Designing a minibinder against a Fabaceae large ribosomal subunit protein uL30-like ferredoxin-like fold domain-containing protein

Target sequence: MKRRVKRRRGEKSTLCNKPIIVIRIQGKQDMHPTTRKHLLSLGLRKIFSAVFVKPTDGVMAKLARVEPYVTYGYPNLKSIKELIYKKGHAKIDRRKVPLTDNNLIEQELGRFGIVCIEDMVHQIENVGPYFMEVVRFMWPFELNKPADGLKGLKNRFKDGGDSGDREDLINELINKMN

Starting binder sequence: MEEARELTDEELERAMEMLIEFLRFEKMYEGSKNEDEKRELYKIMDALLDYIEEKFDDENELREFFQEFDEE

Backbone model:
Amino acid sequence: MKRRVKRRRGEKSTLCNKPIIVIRIQGKQDMHPTTRKHLLSLGLRKIFSAVFVKPTDGVMAKLARVEPYVTYGYPNLKSIKELIYKKGHAKIDRRKVPLTDNNLIEQELGRFGIVCIEDMVHQIENVGPYFMEVVRFMWPFELNKPADGLKGLKNRFKDGGDSGDREDLINELINKMN
Amino acid sequence: MEEARELTDEELERAMEMLIEFLRFEKMYEGSKNEDEKRELYKIMDALLDYIEEKFDDENELREFFQEFDEE
């Protein structure tokens, strides 16, 4: 157990402190199994699946390894709300259940002080102390194919394509896919 | 609403064995300079993931299964 590095704690907890949304945009075609393993570890089993992640060093390393198959960035509050309200699902008694009943949320997350969907949104937006518990409670989002489609270019978004970091521009894509 | 089926203890144990083998072959793949060997390891690794993925209906359980080997 090596959790006593004081310097590491302070610097990781203050690094941007923004949630990241990761969206899978490519299928399995020509995918190395190591890359596939990392996608499964992120919860990105299906094309157009999306998950919230915390920007730790480990997660960022995984994103670099899966970059051709995903696009990601910083969701704003509107995007977070709309994703969770419209497409949010949880696992309740082995069933995939829409997040429409605050009583179910309180039942599963109430021990963390999370009693309504707005509390879940707050944890995600602020990378709160129970961010991971909220993310694990939710099923990965299953988004629609974007209305305008993707450009279909093989390169990264910053190079004119579809993949990789979009920073705040991810919110435009979320709007098309939600 | 979808209902995810529960894995038996035997199914979970088998999936864990397959992931451990995947990680071993992954290391061999990374260290190999023989293209024929790498091609065979690639196929084996891909098949192991197919087996593991087929056993899980619950995407959260699948994600958590892989995350137990990511000590980060």

All structures and effects described here are computed predictions, and none has been confirmed by experiment.

1. The first step applies E26→H + Y42→L + D50→E to the starting binder, our initial template. E26 hydrogen-bonds to target T34 and forms a salt bridge with target K37, Y42 hydrogen-bonds to the backbone of target M31, and D50 pairs with target K28 and R36. Predicted binding is much weaker, so the template stays. E50 keeps the salt bridges, whereas H26 and L42 retain only packing. Their lost polar contacts are a likely cause, though the edits cannot be separated.

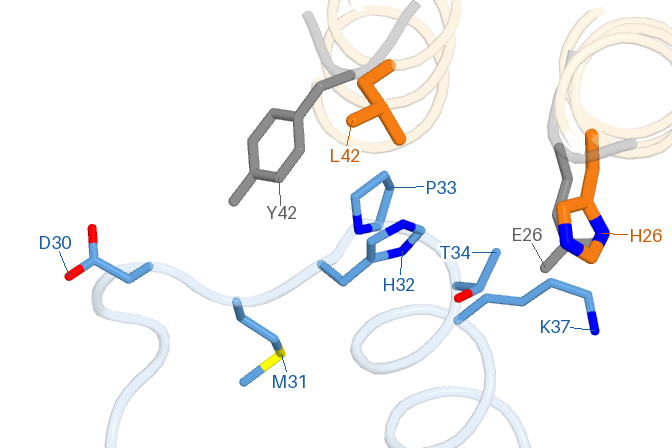
Y42→L and E26→H near target M31, H32, P33, T34 and K37, with old side chains in gray, new ones in orange and target residues in blue. In every panel, a dashed line is a polar contact in that particular model; only those that persist from model to model count as bonds in the text.

2. E53→Q removes a charge from the binder's second helix, where E53 forms salt bridges with target R36 and R45. The edit is predicted to be neutral and is not kept. Q53 still hydrogen-bonds to R36 and lies against R45, which suggests that a polar side chain of this size is enough.

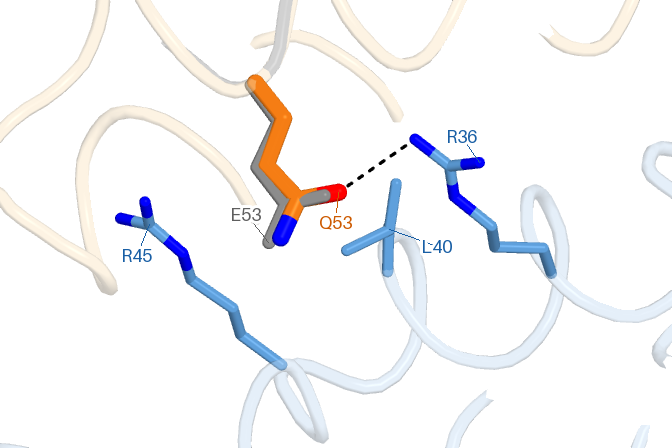
E53→Q beside target R36, L40 and R45.

3. E2→R reverses a charge in the binder's N-terminal loop, where E2 rests on target K96 and shares a backbone hydrogen bond with it. Predicted binding is essentially unchanged, as is the template. R2 finds no lasting contact, and the backbone bond from binder A4 to target R94 also disappears, so these bonds probably contribute little.

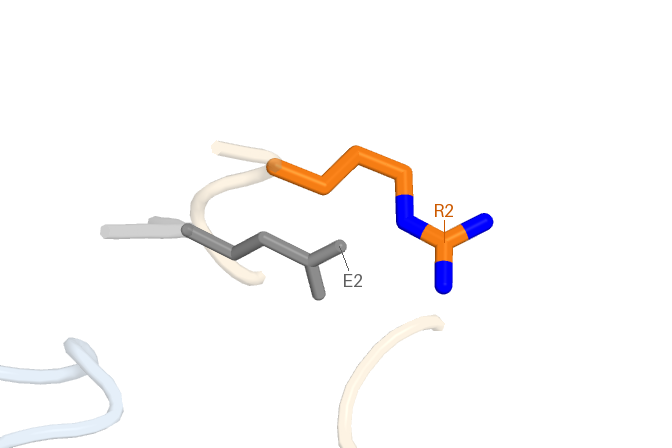
E2→R, with the old binder overlaid on the new pose and no target residue near enough to draw.

4. F22→L + L49→F swaps an aromatic and an aliphatic side chain between the binder's first two helices. Both original residues touch target P33 and K37, and L49 also meets target R36. The pair underperforms in silico and is dropped. F49 extends to target L40, but L22 falls out of contact, and binder Y29 and Y42 lose interactions with target H32. The ring may be better placed at position 22, although either edit could be responsible.

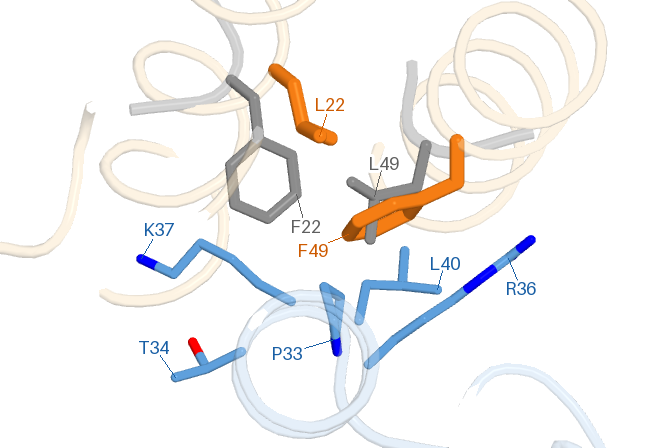
L49→F and F22→L around target P33, R36, K37 and L40.

5. N60→I alters the start of the binder's third helix, where N60 hydrogen-bonds to the backbone of target R136. Predicted binding is stronger, and this design becomes the template. I60 packs against target K91, M138 and W139. Covering this largely nonpolar patch probably repays more than the lost hydrogen bond, which water can replace. Because the edit stands alone, the gain can be assigned to it.

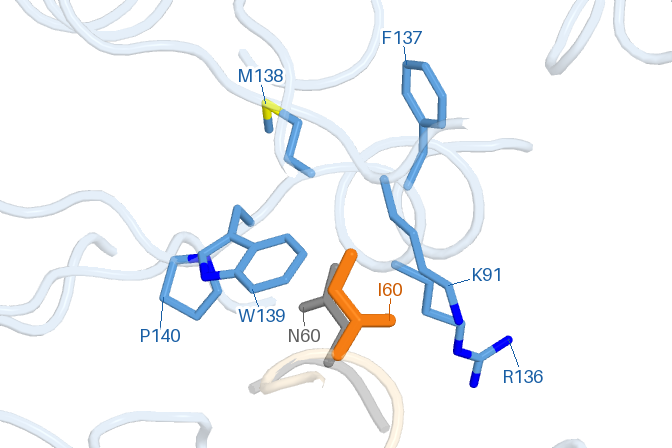
N60→I among target K91, R136, M138 and W139.

6. Next comes R5→Y + Y42→R + E53→D. R5 has no persistent target contact, Y42 bonds to the backbone of target M31 and covers target H32 and P33, and E53 pairs with target R36 and R45. The combination is predicted to be neutral and is set aside. Y5 stays off the interface, D53 keeps the salt bridges, and R42 preserves the packing while bonding to the backbone of target D30 and M31. Unlike leucine in step 1, arginine can donate hydrogen bonds, which may explain its tolerance.

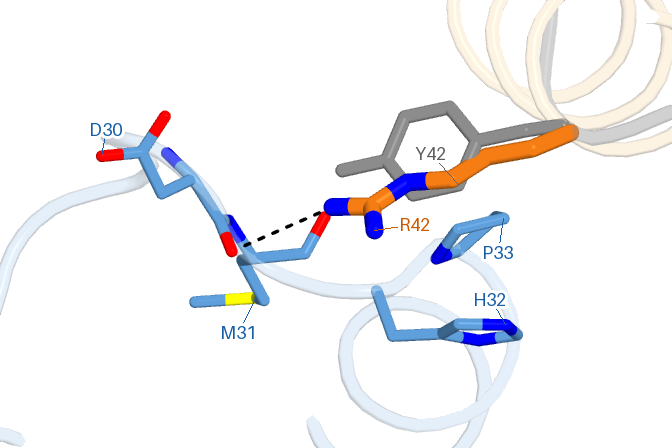
Y42→R next to target D30, M31, H32 and P33.

7. A4→V + E59→P changes the N-terminal loop and the start of the third helix. A4 touches target R94 and bonds to its backbone. E59 contacts target R45 and W139 and pairs with target K46, but also lies near the like-charged target E142. This pair outperforms the template in silico and replaces it. V4 and P59 both pack on W139, and binder E6 gains a salt bridge to target K91 as binder E61 loses one. Plausible reasons include better burial of the tryptophan, relief of repulsion and proline's suitability for a helix's first turn. Neither edit can take sole credit.

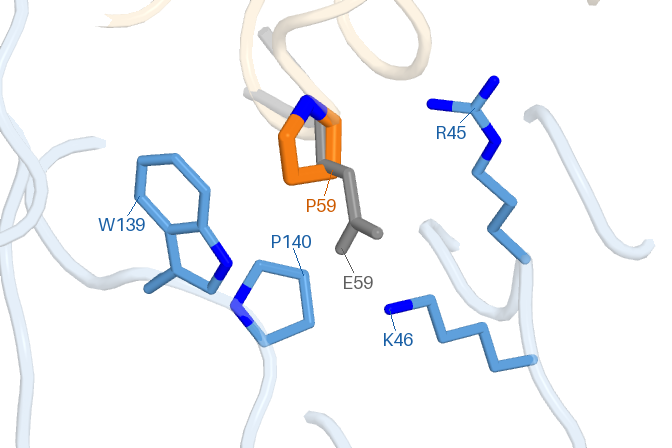
E59→P near target R45, K46, W139 and P140.

8. In M1→G + M16→R + L19→M, the old residues are peripheral: M1 only grazes target R95, while M16 and L19 make no regular target contact. The set is predicted to be beneficial, and all three edits enter the template. M19 now reaches target K37, although binder L49 loses its contact there. G1 merely brushes target R95 and K96, and R16 remains off the interface. Methionine's reach may help, but the contacts do not clearly explain the gain.

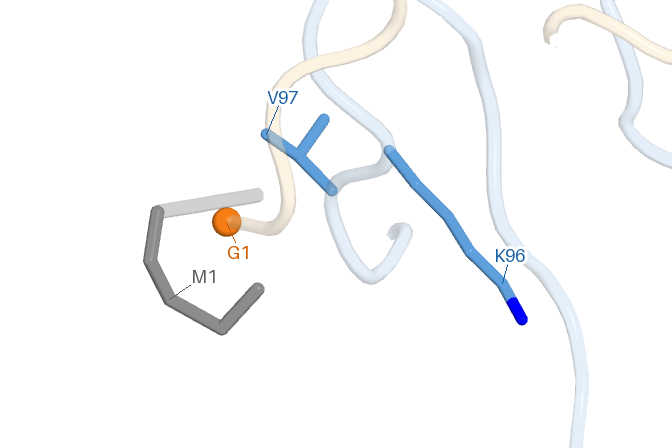
M1→G near target K96 and V97, with the old binder overlaid on the new pose.

9. E2→D + V4→F + D58→R replaces a residue bonded to the backbone of target K96, one packed on target R94 and W139, and one paired with target K91. Predicted binding weakens, and the edits are discarded. D2 pairs with R94, F4 spreads across target R94, R95, K96 and W139, and R58 bonds to the backbone of target D93. However, the backbone bonds of positions 2 and 4 vanish, as do the salt bridges from binder D58 and E6 to K91. Leaving that lysine unpaired while adding positive charge nearby may outweigh the new contacts.

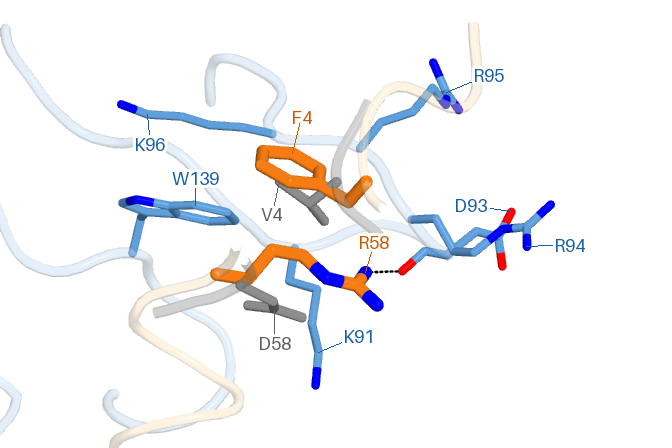
V4→F and D58→R around target K91, D93, R94, R95, K96 and W139.

10. E64→V changes a third-helix residue that only skims target R136. It makes little difference in silico, and the template keeps E64. V64 has no stable target contact, consistent with a position at the edge of the interface. Binder R63 loses its bond to the R136 backbone at no evident cost.

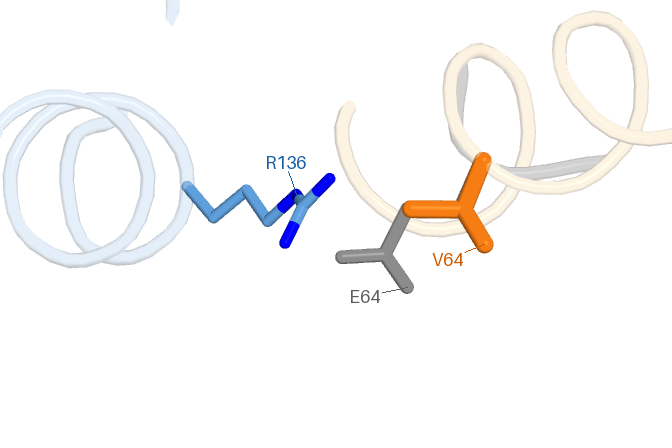
E64→V near target R136.

11. This step combines D58→N + F66→I + Q67→R. D58 pairs with target K91, F66 covers target K37, L40 and S41, and Q67 bonds to the S41 backbone. The result is predicted to be deleterious and is not adopted. N58 touches target W139 in place of K91, though binder E61 picks up a salt bridge to that lysine. I66 no longer reaches K37, and R67 keeps its bond but brings positive charge close to target K62. Reduced packing and repulsion are both plausible causes. As in step 9, the loss of D58 is suspect but not isolated.

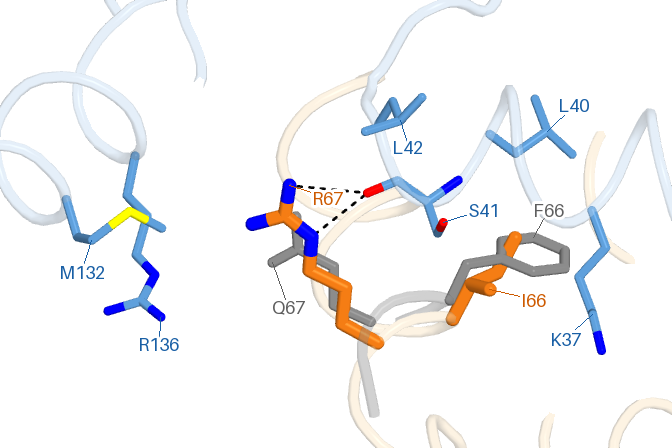
F66→I and Q67→R beside target K37, L40 and S41.

12. D50→N removes the charge from a second-helix residue that forms salt bridges with target K28 and R36. Predicted binding holds level, and D50 stays in the template. N50 hydrogen-bonds to the same partners. As in step 2, an amide appears able to stand in for an individual acid.

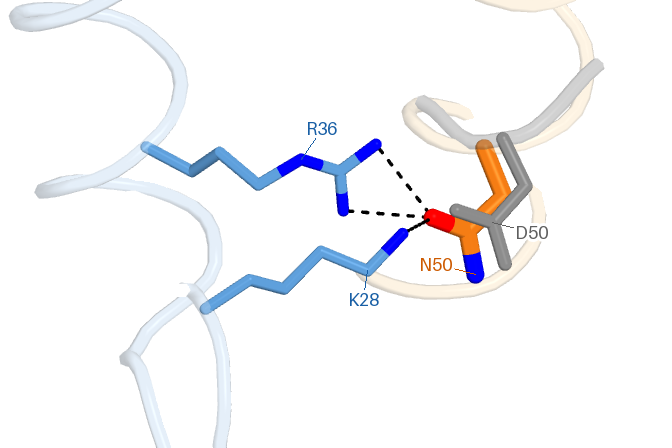
D50→N facing target K28 and R36.

13. E3→R reverses the charge of a loop residue lying against target R95. The variant performs like the template in silico and is not carried forward. R3 forms a salt bridge with target D93 but sits close to target R94 and R95, so attraction and repulsion may roughly cancel.

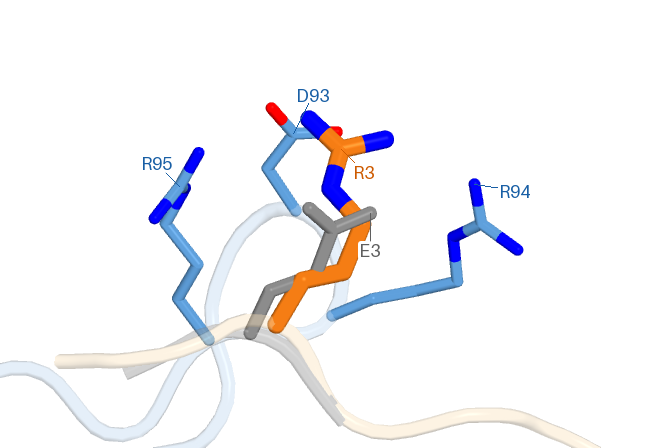
E3→R near target D93, R94 and R95.

14. M19→I + F22→Y + R63→V edits the first and third helices. M19 and F22 pack on target K37, and F22 also on target P33. R63 lies along target L42 and G43 and bonds to the backbone of target V135, R136 and M138. Predicted binding is weaker, so the template stands. I19 loses contact, Y22 trades packing on P33 for a hydrogen bond to its backbone, and V63 touches only target S41. Valine cannot reproduce arginine's reach or hydrogen bonds, a likely cost, though the other edits may contribute.

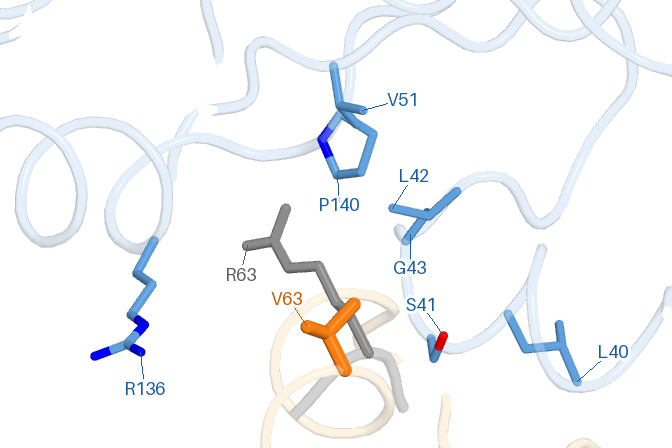
R63→V near target S41, L42, G43 and R136.

15. F56→Y adds a hydroxyl in the loop before the third helix, where F56 hydrogen-bonds through its backbone to target R45. The effect is predicted to be neutral, and the edit is left out. Y56 makes the same bond, as one would expect of a contact that does not involve the ring.

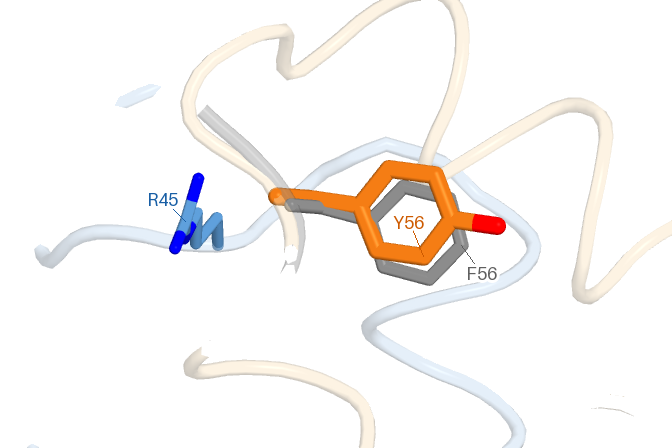
F56→Y beside target R45.

16. V4→I enlarges the residue that packs on target R94 and W139 and bonds to the R94 backbone. Predicted binding is about the same, and V4 remains. I4 keeps those contacts and adds target K91, R95 and K96. Extra contact with flexible, probably exposed side chains seems to be worth little.

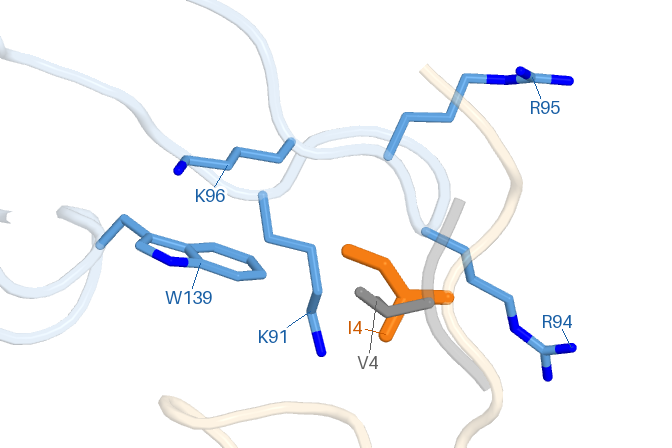
V4→I among target K91, R94, R95, K96 and W139.

The best design is the template from step 8, carrying M1→G + A4→V + M16→R + L19→M + E59→P + N60→I. Its predicted binding is much stronger than that of the starting binder, and its interface is modelled with confidence.

Final binder sequence: GEEVRELTDEELERAREMMIEFLRFEKMYEGSKNEDEKRELYKIMDALLDYIEEKFDDPIELREFFQEFDEE

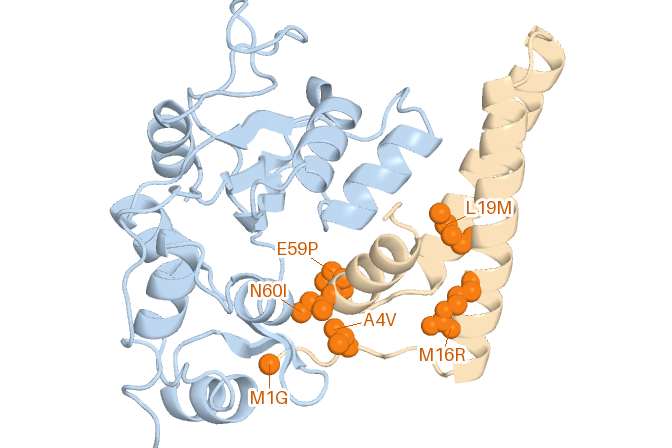
The final complex, with the target in pale blue, the binder in pale orange and side chains that differ from the start as orange spheres.

The predictions favor compact nonpolar side chains around target W139. Binder I60 has the most direct support, with V4 and P59 supported as a pair. They also favor keeping F22 and L49 against target P33, M19 and F22 against target K37, and F66 over target K37, L40 and S41. Binder position 42 appears to suit a long side chain that can donate a hydrogen bond to the target M31 backbone, and position 63 an arginine that reaches the backbone around target V135 and M138. These latter preferences all rest on combined edits.

Against the target's many basic residues, the predictions favor retaining binder E26 near target K37 and D58 near target K91, again on evidence from combined edits. Binder positions 50 and 53, facing target K28, R36 and R45, each accept an acid or an amide, while positions 2, 3, 56 and 64 tolerate the changes tried. The patterns to avoid, judging from designs with weaker predicted binding, are shortening side chains at binder positions 22, 63 and 66, stripping polar contacts from positions 26 and 42, and placing arginine at 58 or 67, near the target's lysines.